The target was a SpoIIAA-like protein from Flavobacteriaceae.

Target sequence: MTSIQTDQNIVYTIAEGQLDDEDYNRIIPLLKEKIDNFGKVRWYFEMKDFTGWTFSAMWKDLKFDVKNRNNLERVAMVGDKTWEKQLTQLMKPFTEAEIKFYESEDREKARYWIKAITDEDQ

Starting minibinder sequence: NLDLDSPEMKELIDRIANFILFPMRHYSKEELMEDIKEVAKEVEEEEDDPVVKEFLRRLIKKLVKKVKNR

The two are predicted to dock like this:
């Protein structure tokens, strides 16, 4: 199950329980729309009581990440579990995106960072 | 870009395969193989970027090996 919000070049997703194809059929078009409209997309992905993906959902995510690796600007991963942090580290070699992992108690820092104009503009 | 032949990339593909399969430990080998076959067909039919295609082929090969060895 995924709750989705968008703002400018950002897609916010909050994943609860297991993600399936229906979730990704909602997420991916919005990410592509942001890429089409802005060139790059920022993706906030919060894992709240998250148990993972079905195989097909995981594959859709992976395929999107690899295909669009040059169109991801920032990815904020928010979670509590060790494997979620390890997943964040696995994604880094694929992409030019800045990827950061935040603990759930730091989600407001993640939301600030994903919205921030470049550090140079602050 | 992706250097598919590097030891680092081989290690990464192995780790990704483990991560994909870990939450699916409750699936039967047959269910997983059917899922893998479906995505393998998609890769061959739909992926046009040769670097992405080869990366996905290598990942699929690793997944098949790990499922068969369960």
């Amino acid at each position: 199950m995924t709750s989705i919000q968008t703002d400018q070049n950002i897609v916010y997703t909050i994943a609860e329980g297991q993600l399936d194809d229906e979730d990704y059929n909602r997420i991916i078009p919005l990410l592509k729309e942001k890429i089409d409209n802005f060139g790059k997309v920022r993706w906030y992905f919060e894992m709240k009581d998250f148990t993972g993906w079905t195989f097909s959902a995981m594959w859709k995510d992976l395929k999107f990440d690899v295909k669009n690796r040059n169109n991801l600007e920032r990815v904020a991963m928010v979670g509590d579990k060790t494997w979620e942090k390890q997943l964040t580290q696995l994604m880094k070699p694929f992409t030019e995106a800045e990827i950061k992992f935040y603990e759930s108690e730091d989600r407001e820092k993640a939301r600030y960072w994903i919205k921030a104009i470049t550090d140079e503009d602050q | 870009n992706l250097d598919l032949d590097s030891p680092e990339m081989k290690e990464l593909i192995d780790r990704i395969a483990n991560f994909i399969l870990f939450p699916m430990r409750h699936y039967s080998k047959e269910e997983l193989m059917e899922d893998i076959k479906e995505v393998a067909k998609e890769v061959e039919e739909e992926e046009d970027d040769p670097v992405v295609k080869e990366f996905l082929r290598r990942l699929i090969k690793k997944l098949v090996k790990k499922v068969k060895n369960r």

All structures and binding outcomes described here were predicted by computation, and none was measured.

In the first trial, a variant carrying D35F and E47R was set against the starting design, and its predicted binding was far inferior. Position 35, in the binder's second helix, touched the target's Phe55 as either aspartate or phenylalanine. The binder's loop residue Glu47 had formed a salt bridge with the target's Lys67, whereas arginine, which shares the lysine's positive charge, found no steady partner. The binder's Leu12 and Ile36 also lost contact with the target's Pro93 and Phe55, respectively. The charge reversal was a plausible cause, but either edit could have contributed, and neither was kept.

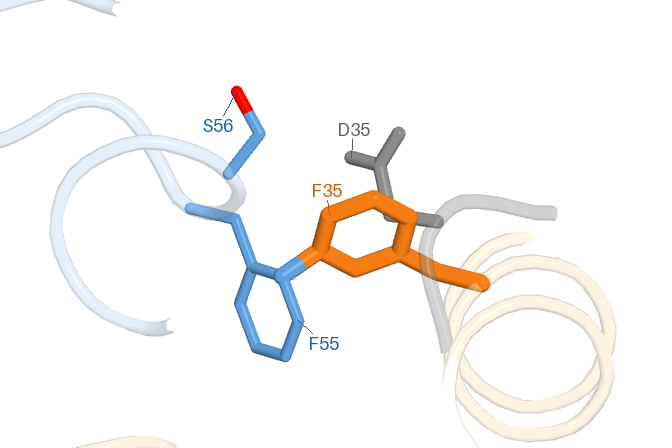
The D35F edit beside the target's Phe55 and Ser56, with the old side chain in gray, the new one in orange and target residues in blue. Dashes in these pictures mark polar contacts in a single prediction; the text goes by what most predictions agree on, which may be fewer bonds.

The second trial made the edit D35N, which was judged neutral for predicted binding. Asparagine is close to aspartate in size and shape but uncharged, and it lay against the target's Phe55 just as aspartate had. The negative charge therefore seemed dispensable here. The starting design remained the best design so far.

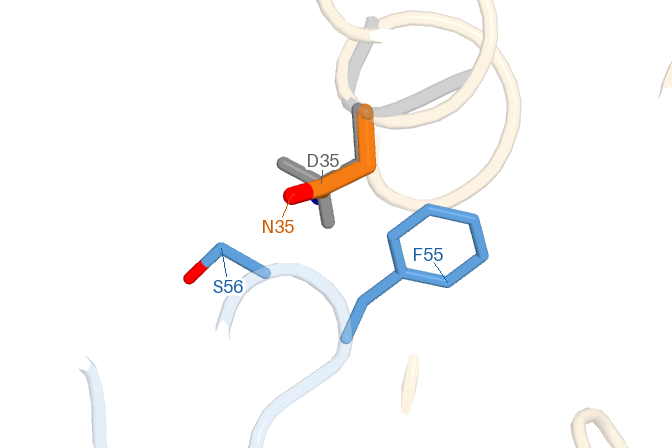
The D35N edit with the target's Phe55 and Ser56.

Bearing D35W, the binder of the third trial was predicted to bind far less strongly. Tryptophan still touched the target's Phe55, while the binder's Val52, in the third helix, lost contact with the target's Lys67. Pairing two aromatic side chains can be favorable, but this result suggested that position 35 accommodated a bulky ring poorly, a reading also compatible with the earlier phenylalanine variant. The edit was discarded.

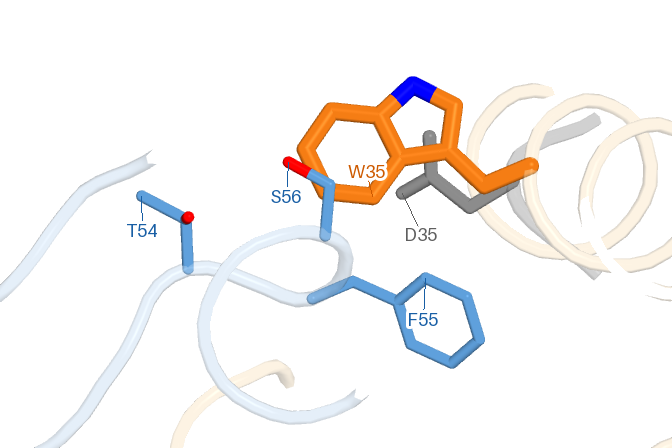
The D35W edit with the target's Thr54, Phe55 and Ser56.

Introducing I36M and E47W in the fourth trial lowered predicted binding. In the binder's second helix, methionine preserved the contact of Ile36 with the target's Phe55. Tryptophan at position 47 spread across the target's Lys63, Val66 and Lys67 but could not form the salt bridge. Elsewhere, the binder's Pro23 reached the target's Gly52, and its Glu42 met and hydrogen-bonded to the target's Trp59. Meanwhile, the binder's Leu12, Ile20 and Val52 parted from the target's Phe94, Phe55 and Val66, respectively. The new contacts apparently failed to repay these losses, and both edits were rejected.

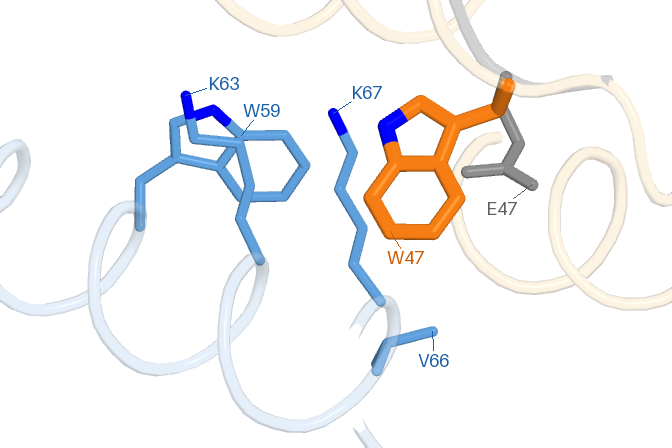
The E47W edit with the target's Trp59, Lys63, Val66 and Lys67, the old binder being superimposed on the new pose.

The variant of the fifth trial, with L12A and V43Y, was predicted to bind much worse and was dropped. Leu12, in the binder's first helix, had rested on the target's loop residues Pro93 and Phe94, and the short alanine held neither. Val43, in the second helix, had only grazed the target's Trp59, and tyrosine made no lasting contact. The binder's Leu2 and Met9 now touched the target's Phe94, and its Glu46 formed a salt bridge with the target's Lys63. Lost coverage of the loop offered one explanation, although the effect of the tyrosine could not be separated from it.

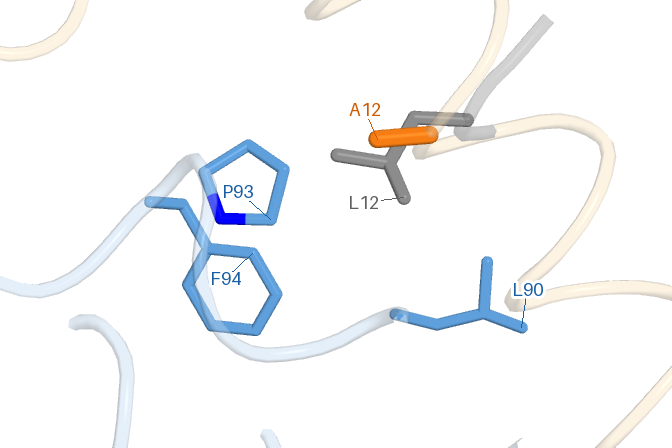
The L12A edit with the target's Leu90, Pro93 and Phe94.

When edited by N1S in the sixth trial, the binder was expected to bind about as strongly as before. Its terminal Asn1 had merely brushed the target's Arg69, and serine had no steady contact. So marginal an interaction presumably contributed little, and the edit was not adopted.

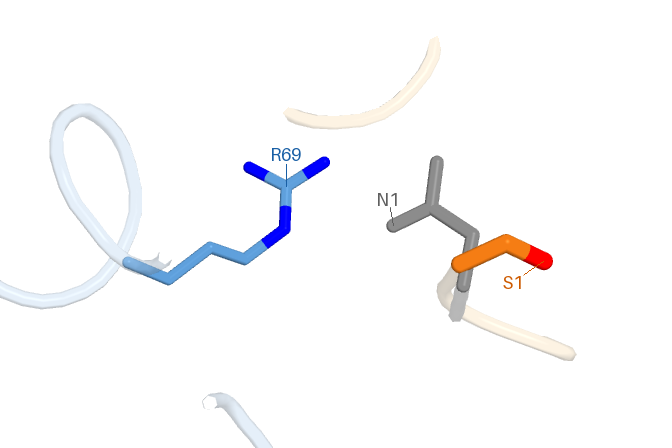
The N1S edit with the target's Arg69.

The seventh trial compared L2W with the best design so far and found their predicted binding indistinguishable. Leu2, in the binder's N-terminal loop, had only just reached the target's Arg69, whereas tryptophan lay against Val66, Arg69 and Phe94 of the target. An indole ring suits both nonpolar surfaces and arginine side chains, so the contacts did not explain the absence of a gain. Leucine was retained.

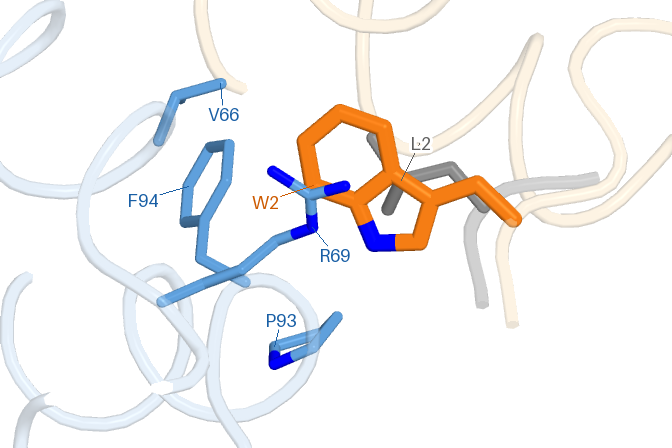
The L2W edit with the target's Val66, Arg69, Pro93 and Phe94.

For V43L, in the eighth trial, the computed verdict on binding was neutral. The binder's valine had skimmed the target's Trp59, and leucine, although longer, established no steady contact. As with tyrosine, enlarging this side chain did not engage the target, which suggested a peripheral position. The edit was set aside.

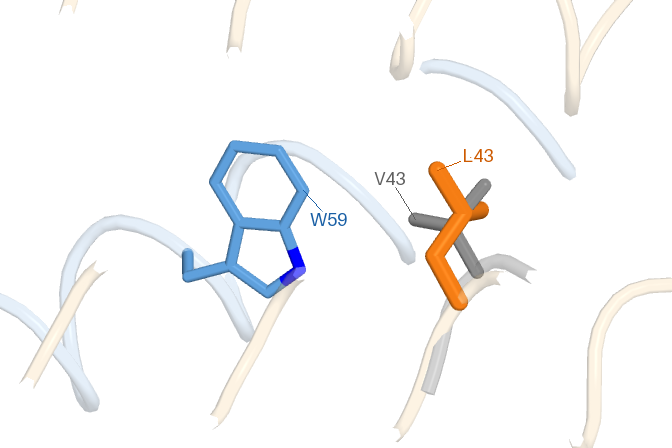
The V43L edit with the target's Trp59.

With E47I, the binder of the ninth trial had weaker predicted binding, and the edit was rejected. Isoleucine touched the target's Lys63 and Lys67, and the binder's Glu42 and Val43 settled against the target's Lys63 and Trp59, respectively. The salt bridge to Lys67, however, was gone. This edit isolated position 47, and it agreed with the arginine and tryptophan variants in suggesting that the target's lysine was better served by an opposite charge than by added nonpolar contact.

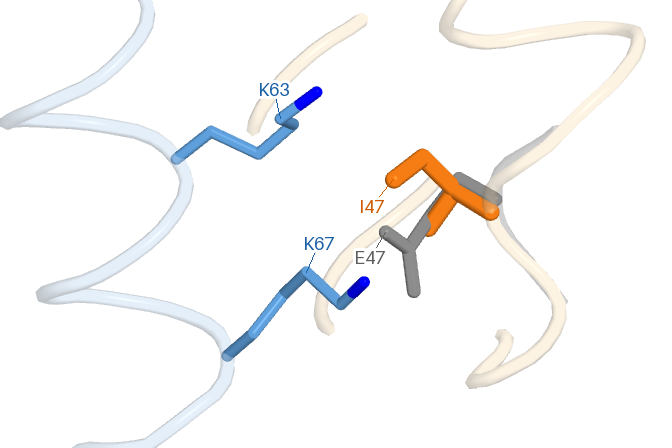
The E47I edit with the target's Lys63 and Lys67.

Introducing F19M and D35M in the tenth trial left predicted binding essentially intact. In the binder's first helix, methionine covered the same hydrophobic patch as Phe19, formed by the target's Trp83, Leu87 and Leu90. Methionine at position 35 stayed against the target's Phe55, while the binder's Leu12 lost the target's Pro93. Unless the edits offset each other, position 19 did not strictly need a ring, and position 35 tolerated a flexible chain better than a rigid, bulky one. Neither edit was carried forward.

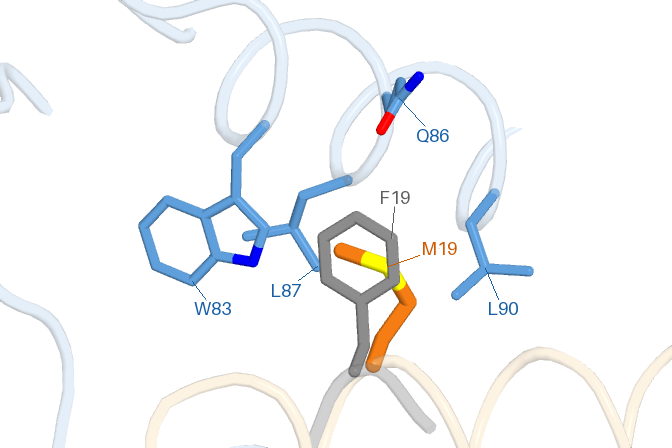
The F19M edit with the target's Trp83, Gln86, Leu87 and Leu90.

The P23Q variant of the eleventh trial was predicted to bind better and was kept. Pro23, in the binder's first helix, had made no steady contact with the target. Glutamine hydrogen-bonded to the backbone of the target's Trp53 and lay against Trp53, Met58 and Trp83, while the binder's neighboring Phe22 also came to rest on the target's Trp83. The gain probably reflected a side chain long enough to reach these nonpolar residues, with an amide able to satisfy a backbone group in the target's loop. Removing a proline may also have eased the helix. This variant became the best design so far.

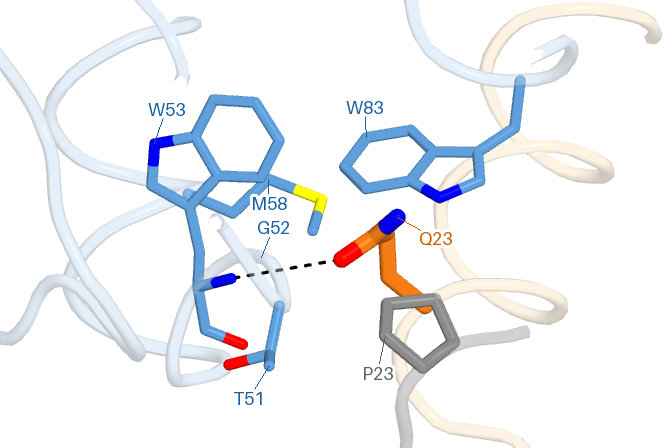
The P23Q edit with the target's Thr51, Gly52, Trp53, Met58 and Trp83.

When that design was further edited by F22W and D35N in the twelfth trial, it was expected to bind more strongly. Both binder positions kept their target partners, Trp83 for position 22 and Phe55 for position 35. The binder's Met24 gained contacts with the target's Trp53 and Met58, while its Ile20 left the target's Phe55. Since D35N had been neutral in the starting design, the broader ring at position 22 was the likelier contributor, but F22W was never tested alone and the gain could be assigned only to the pair. Both edits joined P23Q in the best design so far.

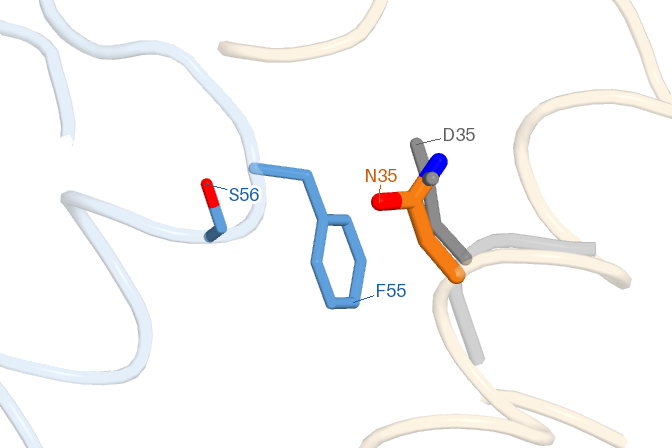
The D35N edit alongside the target's Phe55 and Ser56.

The thirteenth trial set L12Q and V52A against this design, and predicted binding was comparable. Unlike the earlier alanine, glutamine at binder position 12 still reached the target's Pro93, and it gave up Phe94 while hydrogen-bonding to the backbone of the target's Leu90. Shortening the binder's Val52 left only a faint touch on the target's Val66 and Lys67. The binder's Asp49 gained a salt bridge with the target's Arg69, and its Leu56 met the target's Leu62. Gains and losses may have balanced, and neither edit was retained.

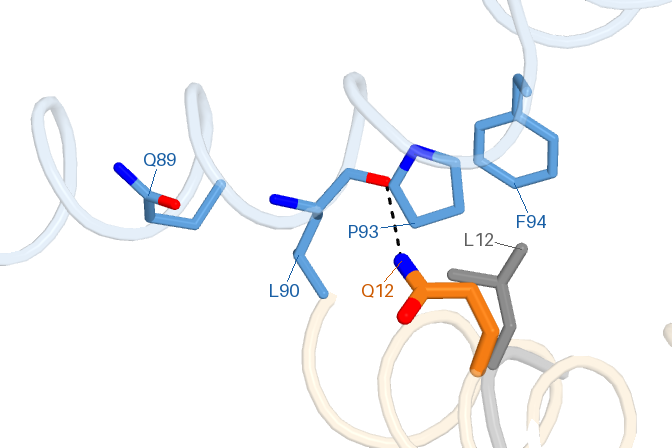
The L12Q edit with the target's Gln89, Leu90, Pro93 and Phe94.

In the fourteenth trial, L12I was computed to be neutral for binding. The binder's isoleucine held the target's Pro93 but, like glutamine, no longer touched Phe94. Contact with Phe94 from this position thus appeared dispensable when a medium-sized side chain remained against the loop. Leucine stayed in place.

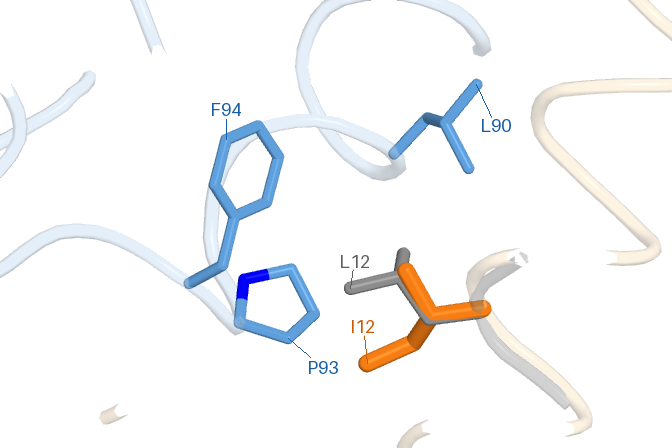
The L12I edit with the target's Leu90, Pro93 and Phe94.

Bearing R15K, the binder of the fifteenth trial bound with about the same modelled strength. Arginine and lysine at this first-helix position both leaned on the target's Leu90. Their shared aliphatic stem probably mattered more to this nonpolar partner than the form of the charged tip. The edit was not taken up.

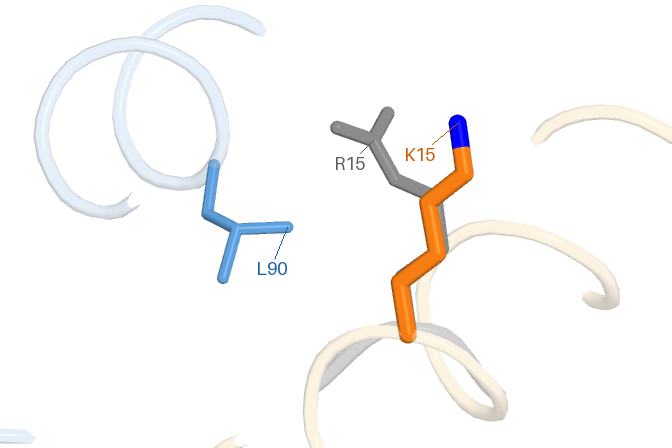
The R15K edit with the target's Leu90.

Introducing I36V and E42Q in the sixteenth trial left predicted binding much as it was. In the binder's second helix, the smaller valine still reached the target's Phe55. Glutamine lost the salt bridge between the binder's Glu42 and the target's Lys63 and formed no other steady contact. Barring compensation by the valine, this ion pair seemed less valuable than the one made by the binder's Glu47. Neither edit was adopted.

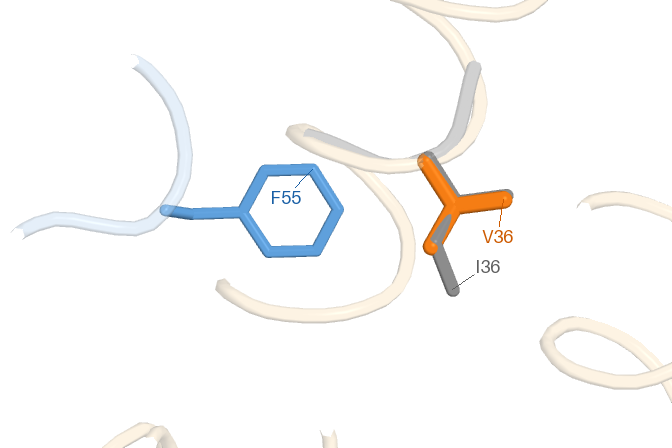
The I36V edit with the target's Phe55.

The variant of the seventeenth trial, with I16T and L56M, showed neither gain nor loss in predicted binding. In the binder's first helix, Ile16 had touched the target's Leu90, whereas threonine, similarly branched but more polar, touched Phe94. In the third helix, methionine kept the contact of Leu56 with the target's Trp59 and extended to Lys63, while the binder's Leu59 lost the target's Leu62. These changes seemed to redistribute contact without improving it, and both edits were left out.

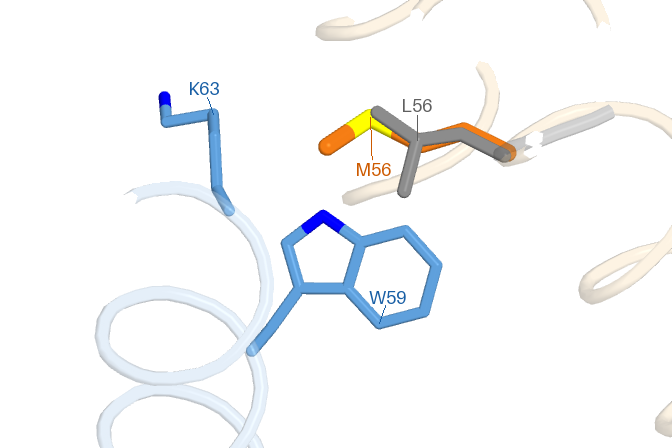
The L56M edit with the target's Trp59 and Lys63.

The best design overall was therefore that of the twelfth trial, which carried F22W, P23Q and D35N and was predicted to bind far better than the starting design.

Final sequence: NLDLDSPEMKELIDRIANFILWQMRHYSKEELMENIKEVAKEVEEEEDDPVVKEFLRRLIKKLVKKVKNR

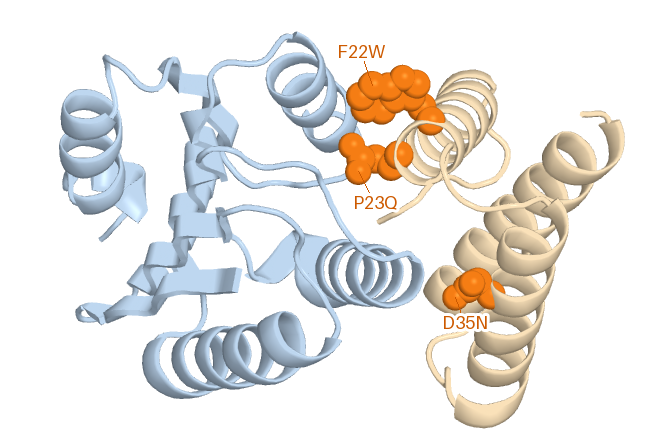
The whole final complex, with the target in pale blue, the binder in pale orange and the side chains that differ from the start as orange spheres.

The final interface was modelled with confidence. The binder's Gln23 still lay against the target's Trp53, Met58 and Trp83, although its backbone hydrogen bond was not seen in this model, and the binder's Tyr27 hydrogen-bonded to the backbone of the target's Phe55.

Taken together, the predictions favored broad, mostly nonpolar coverage of this target. In the binder's first helix, they favored a medium-sized side chain at position 12 against the target's Pro93, a large hydrophobic one at 19 over Trp83, Leu87 and Leu90, and an aliphatic stem at 15 beside Leu90. The improvements centered on the target's Trp53, Met58 and Trp83, where the preferred binder offered glutamine at 23, flanked by tryptophan at 22 and methionine at 24. Its aliphatic residues at 36, 39, 52, 56, 59 and 60, together with its own Phe55, covered the target helix from Phe55 to Lys67, although several of these were never varied. The predictions also favored glutamate at binder position 47, opposite the target's Lys67, and a non-aromatic residue such as asparagine at 35. They argued against replacing that glutamate, against a bulky ring at 35 and against combining alanine at 12 with tyrosine at 43, and they offered no reward for larger side chains at the peripheral binder positions 2 and 43.